User: What is the target?

Advisor: It is a DNA-binding transcriptional regulator from Bacillota, with an XRE-family helix-turn-helix domain.

User: Here is its sequence: MKANKLLDLREDKNLTQADIAKTLNVNQTTYSRYERGDINIPLDILIKMALFFNTSIDYILNLTNEKKPYKRKR

And here is the starting 85-residue minibinder: DEEEELRKMIEKYREEIIKLIESLGPDDEFVELIEGLLEEVIELVEYLMKNGNLEPAKELLKEAFRAFIELLKEELEEKEREEKQ

Predicted complex (target, then binder):
Amino acid sequence: MKANKLLDLREDKNLTQADIAKTLNVNQTTYSRYERGDINIPLDILIKMALFFNTSIDYILNLTNEKKPYKRKR
Amino acid sequence: DEEEELRKMIEKYREEIIKLIESLGPDDEFVELIEGLLEEVIELVEYLMKNGNLEPAKELLKEAFRAFIELLKEELEEKEREEKQ
Repeated sequence: MKANKLLDLREDKNLTQADIAKTLNVNQTTYSRYERGDINIPLDILIKMALFFNTSIDYILNLTNEKKPYKRKR
Repeated sequence: DEEEELRKMIEKYREEIIKLIESLGPDDEFVELIEGLLEEVIELVEYLMKNGNLEPAKELLKEAFRAFIELLKEELEEKEREEKQ
């Protein structure tokens, strides 16, 4: 069972780990560890990831299969 | 009590975020995403409070608030640069 969906999200955009690390302003090695589940992702990084990938924190953390971001207004 | 203090912190932070959102324009797509993420974090904080995990809830709330404020201020600065061109 995967710890998160970051690999899937990154590959869907055809981006490298270096590309995403640059966008998030983190070290590529640190991003690689987030993606593998070797270290916990800080909340501020999770928020930036959710915005960049246009998804929810729950989806990133593999807590739902619904990729669409939550919306407050209906 | 500690739970009541945390709920007051949640309302204070929510109001500060709302002021920044009003400056950006509440119908902005970026604002909609931020509002959804904020509600998601608040639900997690409330879950931790319900289970008696008040210190983790407080730390999560502080970390999230700082991140949301930073993101909103950066977006506001970008929009202001675009308006000055």

What is the site like?

Advisor: The target offers a hydrophobic patch of Leu43, Ile47, Ala50, Leu51 and Ile57, bordered by acidic Asp44 and Asp58 and a loop carrying Pro69, Tyr70, Lys71 and Arg72. The binder meets it with helices 2 and 3. All structures and binding effects here are computed, not measured. Each step makes one or more swaps in the parent, the best design so far.

User: The first step pairs E35S with E40Q in helix 2. Glu35 grazes target Arg72. Glu40 lies against target Ile57 and Tyr70 and hydrogen-bonds to the backbone of Ile57 and Asp58, despite Asp58's like charge. How does the variant fare?

Advisor: It is predicted to fare worse, with no reliable placement on the target. Glu40's backbone bonds may be worth more than the repulsion costs, but neither swap is tested alone.

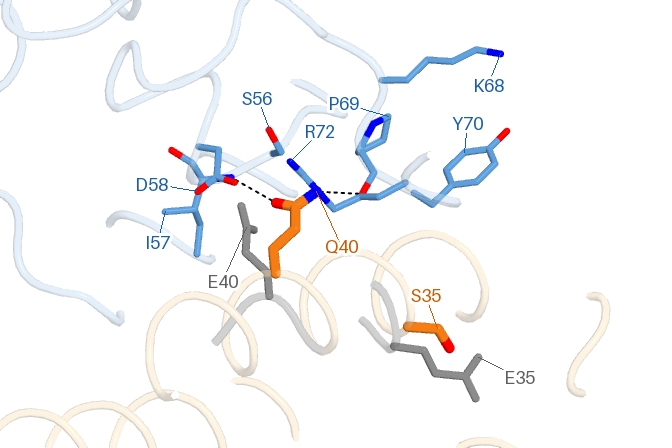
E40Q and E35S near target Ile57, Asp58, Tyr70 and Arg72, with old side chains gray, new ones orange and target residues blue. The close-ups each come from a single predicted structure, whose polar contacts are dashed; only those that persist from model to model count as bonds in the text.

User: Leu60, in helix 3, rests on target Leu43. After L60M, does the binder attach better?

Advisor: Yes, it is predicted to attach better, and L60M is carried forward. Flexible Met60 only brushes Leu43, so the contacts do not explain the gain.

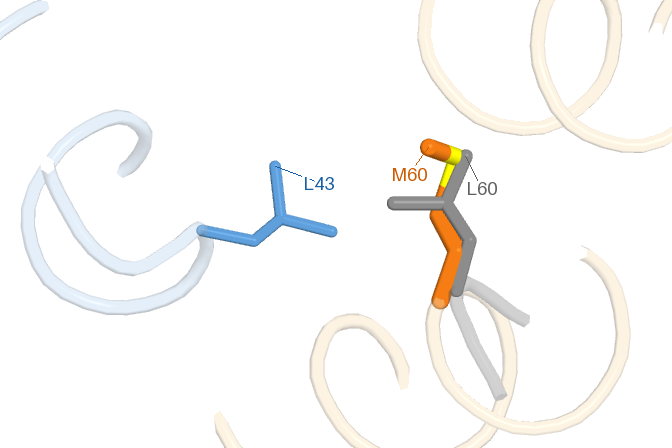
L60M beside target Leu43.

User: Gly36, in helix 2, skims target Tyr70, Lys71 and Arg72. Is binding enhanced by G36R?

Advisor: No, predicted binding is diminished. Arg36 lies along target Pro69, Tyr70 and Lys71 and hydrogen-bonds to Tyr70's backbone. Bulk and positive charge beside this basic loop may cost more than those contacts return.

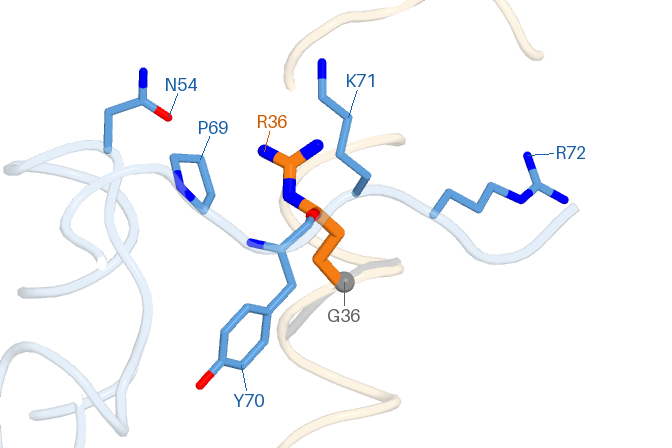
G36R near target Pro69, Tyr70, Lys71 and Arg72.

User: Phe68, in helix 3, sits against target Ile47. How does F68L fare against the parent?

Advisor: It fares worse in the prediction, and its position on the target is uncertain. Leucine is still hydrophobic, so the ring's size and shape probably matter, either for covering Ile47 or for supporting the binder's fold.

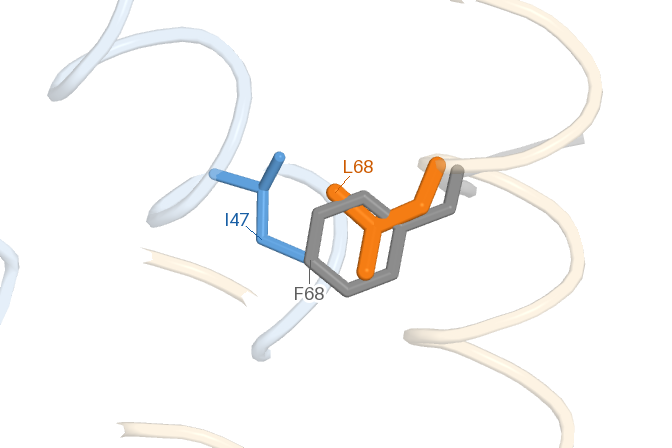
F68L beside target Ile47.

User: Glu35 lightly touches target Arg72, and Ala67, in helix 3, meets target Asp44. Does the binder attach better after E35M with A67K?

Advisor: No, it is expected to attach less well, and no dependable pose emerges. Lysine could in principle pair with Asp44, but may not fit where alanine does. Losing an acid near Arg72 could also contribute; the effects cannot be separated.

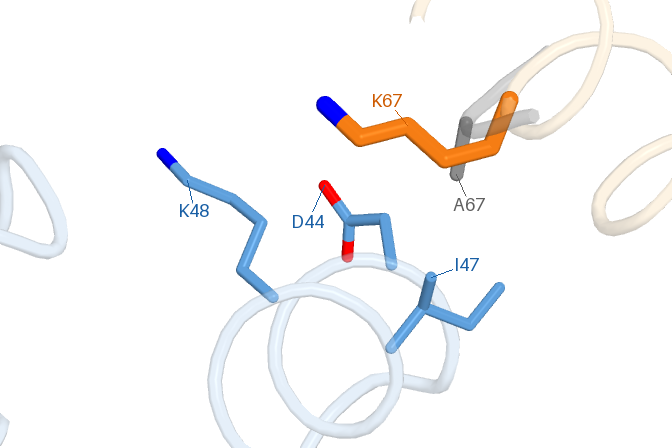
A67K near target Asp44, Ile47 and Lys48.

User: Leu37, in helix 2, contacts target Ala50, Leu51 and Ile57. Does L37V enhance binding?

Advisor: Yes, modelled binding is enhanced, and L37V joins L60M in the parent. Val37 keeps Ala50 and Ile57 and trades Leu51 for target Ile47, while binder Leu33 gains target Asn54. A shorter hydrophobic side chain may let the helix settle more comfortably on the patch.

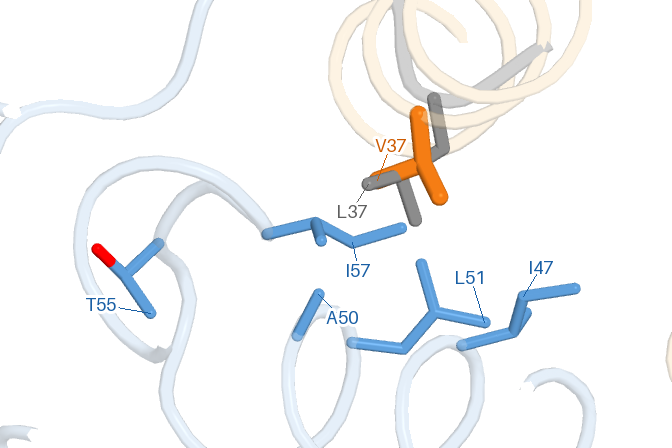
L37V among target Ile47, Ala50, Leu51 and Ile57.

User: Val41, in helix 2, touches target Leu43 and Ile47, and Leu71, in helix 3, touches target Lys48. How does V41P with L71M fare?

Advisor: It is predicted to fare far worse, with no trustworthy bound arrangement. Proline lacks the backbone amide hydrogen a helix relies on and may distort helix 2, though the share owed to L71M is unknown.

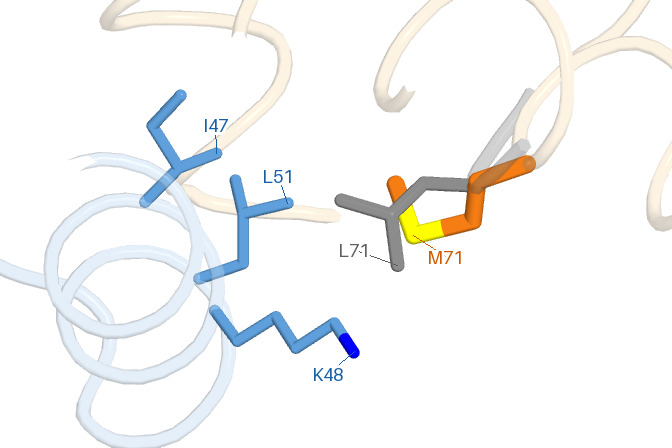
L71M, laid onto the parent's pose, near target Ile47, Lys48 and Leu51.

User: In the Val37 parent, Gly36 just brushes target Tyr70. Does G36R make this binder attach better?

Advisor: No, it attaches less well in the model. Arg36 reaches target Pro69 and Tyr70, but binder Leu33 loses Pro69, Val37 loses target Ile57, and Glu40 loses Tyr70. The arginine seems to win its contacts by displacing its neighbors.

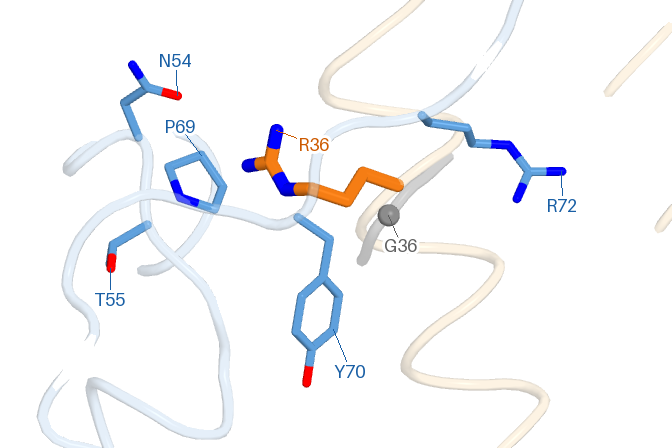
G36R near target Asn54, Thr55, Pro69, Tyr70 and Arg72.

User: Is binding enhanced by G36N, which replaces that same glycine beside target Tyr70?

Advisor: No, computed binding is diminished, although Asn36 hydrogen-bonds to Tyr70's backbone. Asparagine is neutral, so charge cannot explain every loss here. Limited room against the loop would account for both replacements.

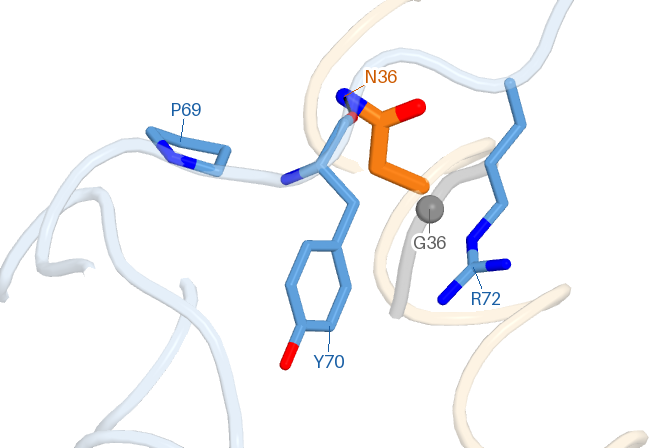
G36N near target Pro69, Tyr70 and Arg72.

User: Val37 nestles against target Ile47, Ala50 and Ile57. How does V37T compare with the parent?

Advisor: It is predicted to fare worse. Thr37 keeps Ile47 and Ile57 but loses Ala50, while binder Phe30 picks up target Leu51. Threonine is shaped much like valine, so the likely cost is burying a hydroxyl among hydrophobic groups.

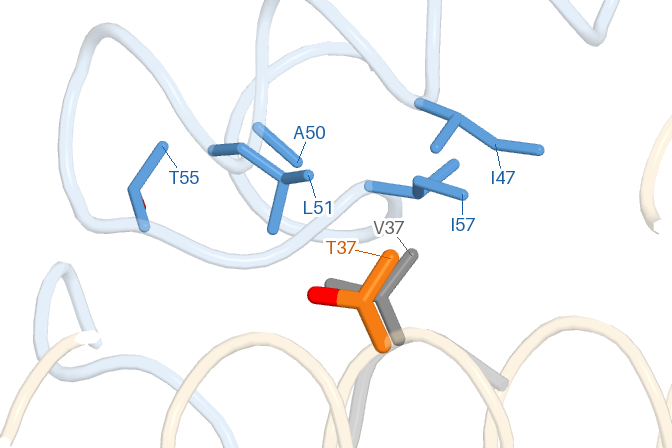
V37T among target Ile47, Ala50, Leu51 and Ile57.

User: Glu32, in helix 2, leans on target Lys71. After E32D, does the binder attach better?

Advisor: No, it is expected to attach about as before, so the parent stays. Asp32 forms a salt bridge with target Arg72 instead, apparently an even trade along the basic loop.

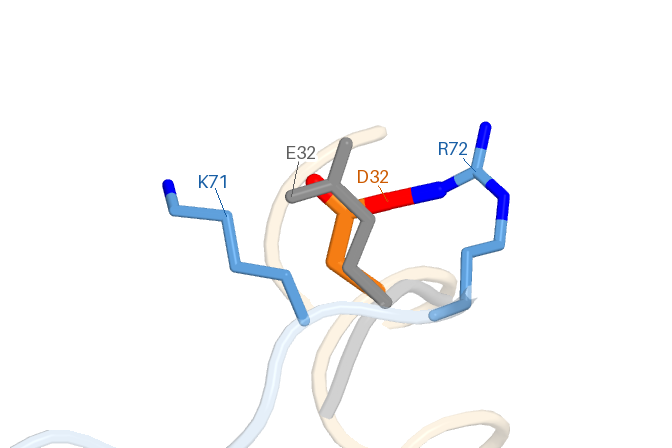
E32D beside target Lys71 and Arg72.

User: Glu35 now rests on target Arg72, and Glu63, in helix 3, sits near the like-charged target Asp44. Is binding enhanced by E35Y with E63K?

Advisor: No, predicted binding is essentially unaltered, and neither swap is kept. Tyr35 still meets Arg72, Lys63 makes no lasting target contact, and binder Ile34 loses target Leu51. Any relief of repulsion may be small or offset by the other changes.

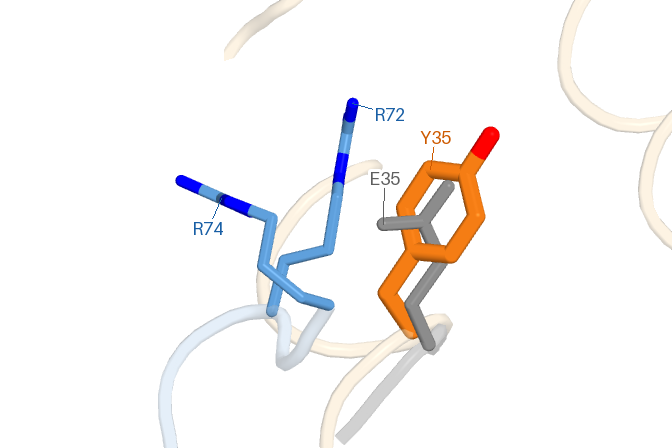
E35Y beside target Arg72 and Arg74.

User: Leu33, in helix 2, fits against target Leu51, Asn54 and Pro69. How does L33H fare?

Advisor: It fares worse in the model. His33 keeps those partners and adds hydrogen bonds to Asn54 and the backbone of target Thr55. These may not repay the cost of stripping water from a polar ring.

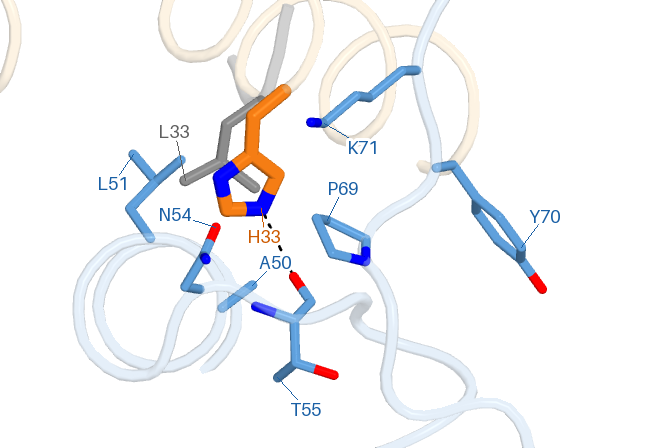
L33H among target Leu51, Asn54, Thr55 and Pro69.

User: Does the binder attach better when L33R replaces that leucine against target Leu51, Asn54 and Pro69?

Advisor: No, it is predicted to attach less well. Arg33 exchanges that packing for a hydrogen bond to Leu51's backbone. Binder Glu35 gains a salt bridge with target Arg72, while binder Leu71 loses target Lys48. Both replacements suggest that position 33 prefers a hydrophobic side chain.

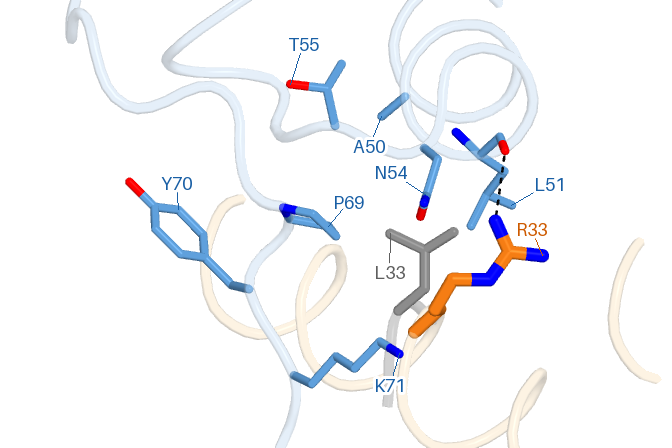
L33R among target Leu51, Asn54, Thr55 and Pro69.

User: Leu20, in helix 1, has no persistent contact with the target. Does L20M enhance binding?

Advisor: No, computed binding is essentially unaltered, and the parent stays. Binder Glu35 gains a salt bridge with target Arg72, but Met20 remains away from the interface, which is probably why it matters little.

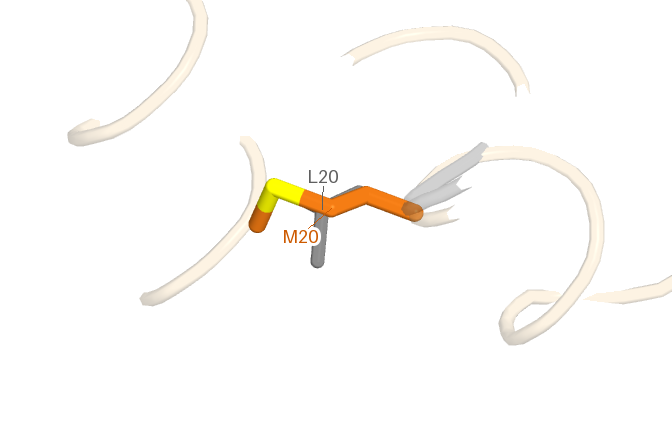
L20M, with no target residue close enough to draw.

User: Neither Leu44 nor Val45, in the binder's helix 2, consistently touches the target. How does L44Y with V45I fare?

Advisor: It is predicted to fare far better, and both swaps enter the parent. Tyr44 lies against target Ile57 and hydrogen-bonds to target Asp58, while binder Val37 lets go of Ile57. Tyrosine plausibly suits this edge of the patch, offering a ring to the hydrophobic side and a hydroxyl to the acid. Ile45 makes no stable target contact but could help the binder's own packing, so the credit belongs to the pair.

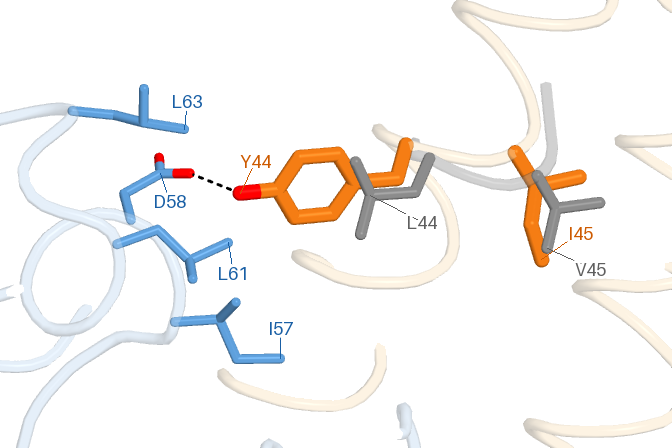
L44Y and V45I near target Ile57, Asp58, Leu61 and Leu63.

User: In this parent, Gly36 grazes target Tyr70, Lys71 and Arg72. Does the binder attach better after G36R?

Advisor: No, it is expected to attach far less well. Arg36 contacts only target Pro69. Crowding against the loop remains plausible, though the contacts do not explain the larger drop.

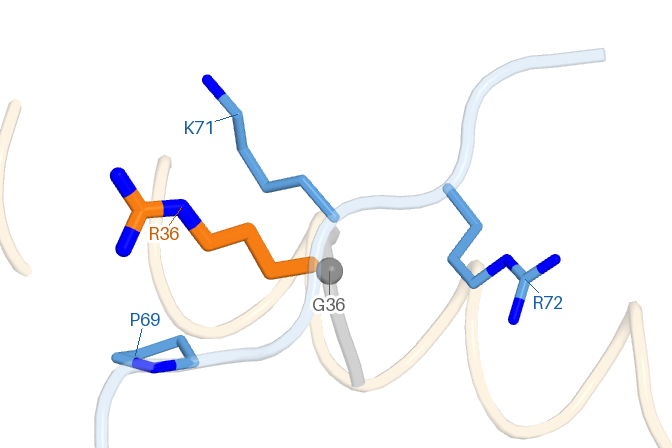
G36R near target Pro69, Lys71 and Arg72.

User: Which design is best overall?

Advisor: The one carrying L37V, L44Y, V45I and L60M, which has a confidently modelled interface and is predicted to bind far better than the start. Its sequence is: DEEEELRKMIEKYREEIIKLIESLGPDDEFVELIEGVLEEVIEYIEYLMKNGNLEPAKEMLKEAFRAFIELLKEELEEKEREEKQ

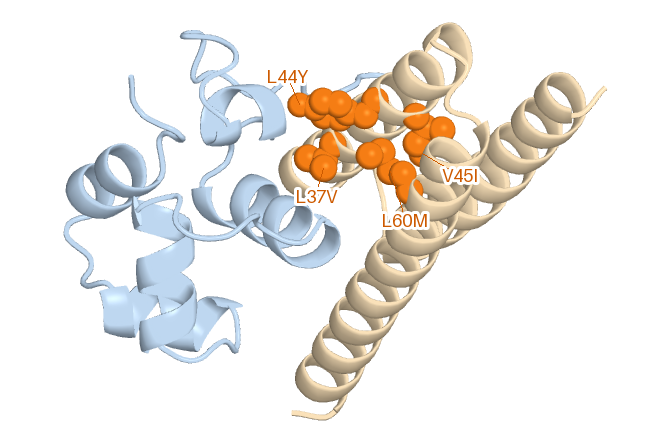
The whole final complex, with the target pale blue, the binder pale orange and the side chains changed by L37V, L44Y, V45I and L60M as orange spheres.

User: What does this target want from a binder?

Advisor: The predictions favor a closely fitted hydrophobic face on helix 2. Binder Leu33 and Ile34 cover target Leu51, a compact valine at 37 meets target Ile47 and Ala50, and Val41 meets target Leu43. Helix 3 adds Ala67, Phe68 and Leu71 against target Asp44, Ile47 and Leu51 respectively, and methionine is preferred to leucine at 60 for unclear reasons.

At the rim, they favor binder Tyr44, introduced together with Ile45, spanning target Ile57 and Asp58, while Glu40 holds the backbone of those same residues. Binder Glu32 and Glu35 face the target's basic loop and appear more tolerant of change.

They disfavor replacing the binder's Gly36 with arginine or asparagine, putting polar side chains at 33 or 37, and shrinking Phe68 to leucine. Pro41, Gln40 and Lys67 are also suspect, though each appears only in a paired swap. An added hydrogen bond is no assurance of better predicted binding, particularly where it may crowd the loop or replace hydrophobic packing.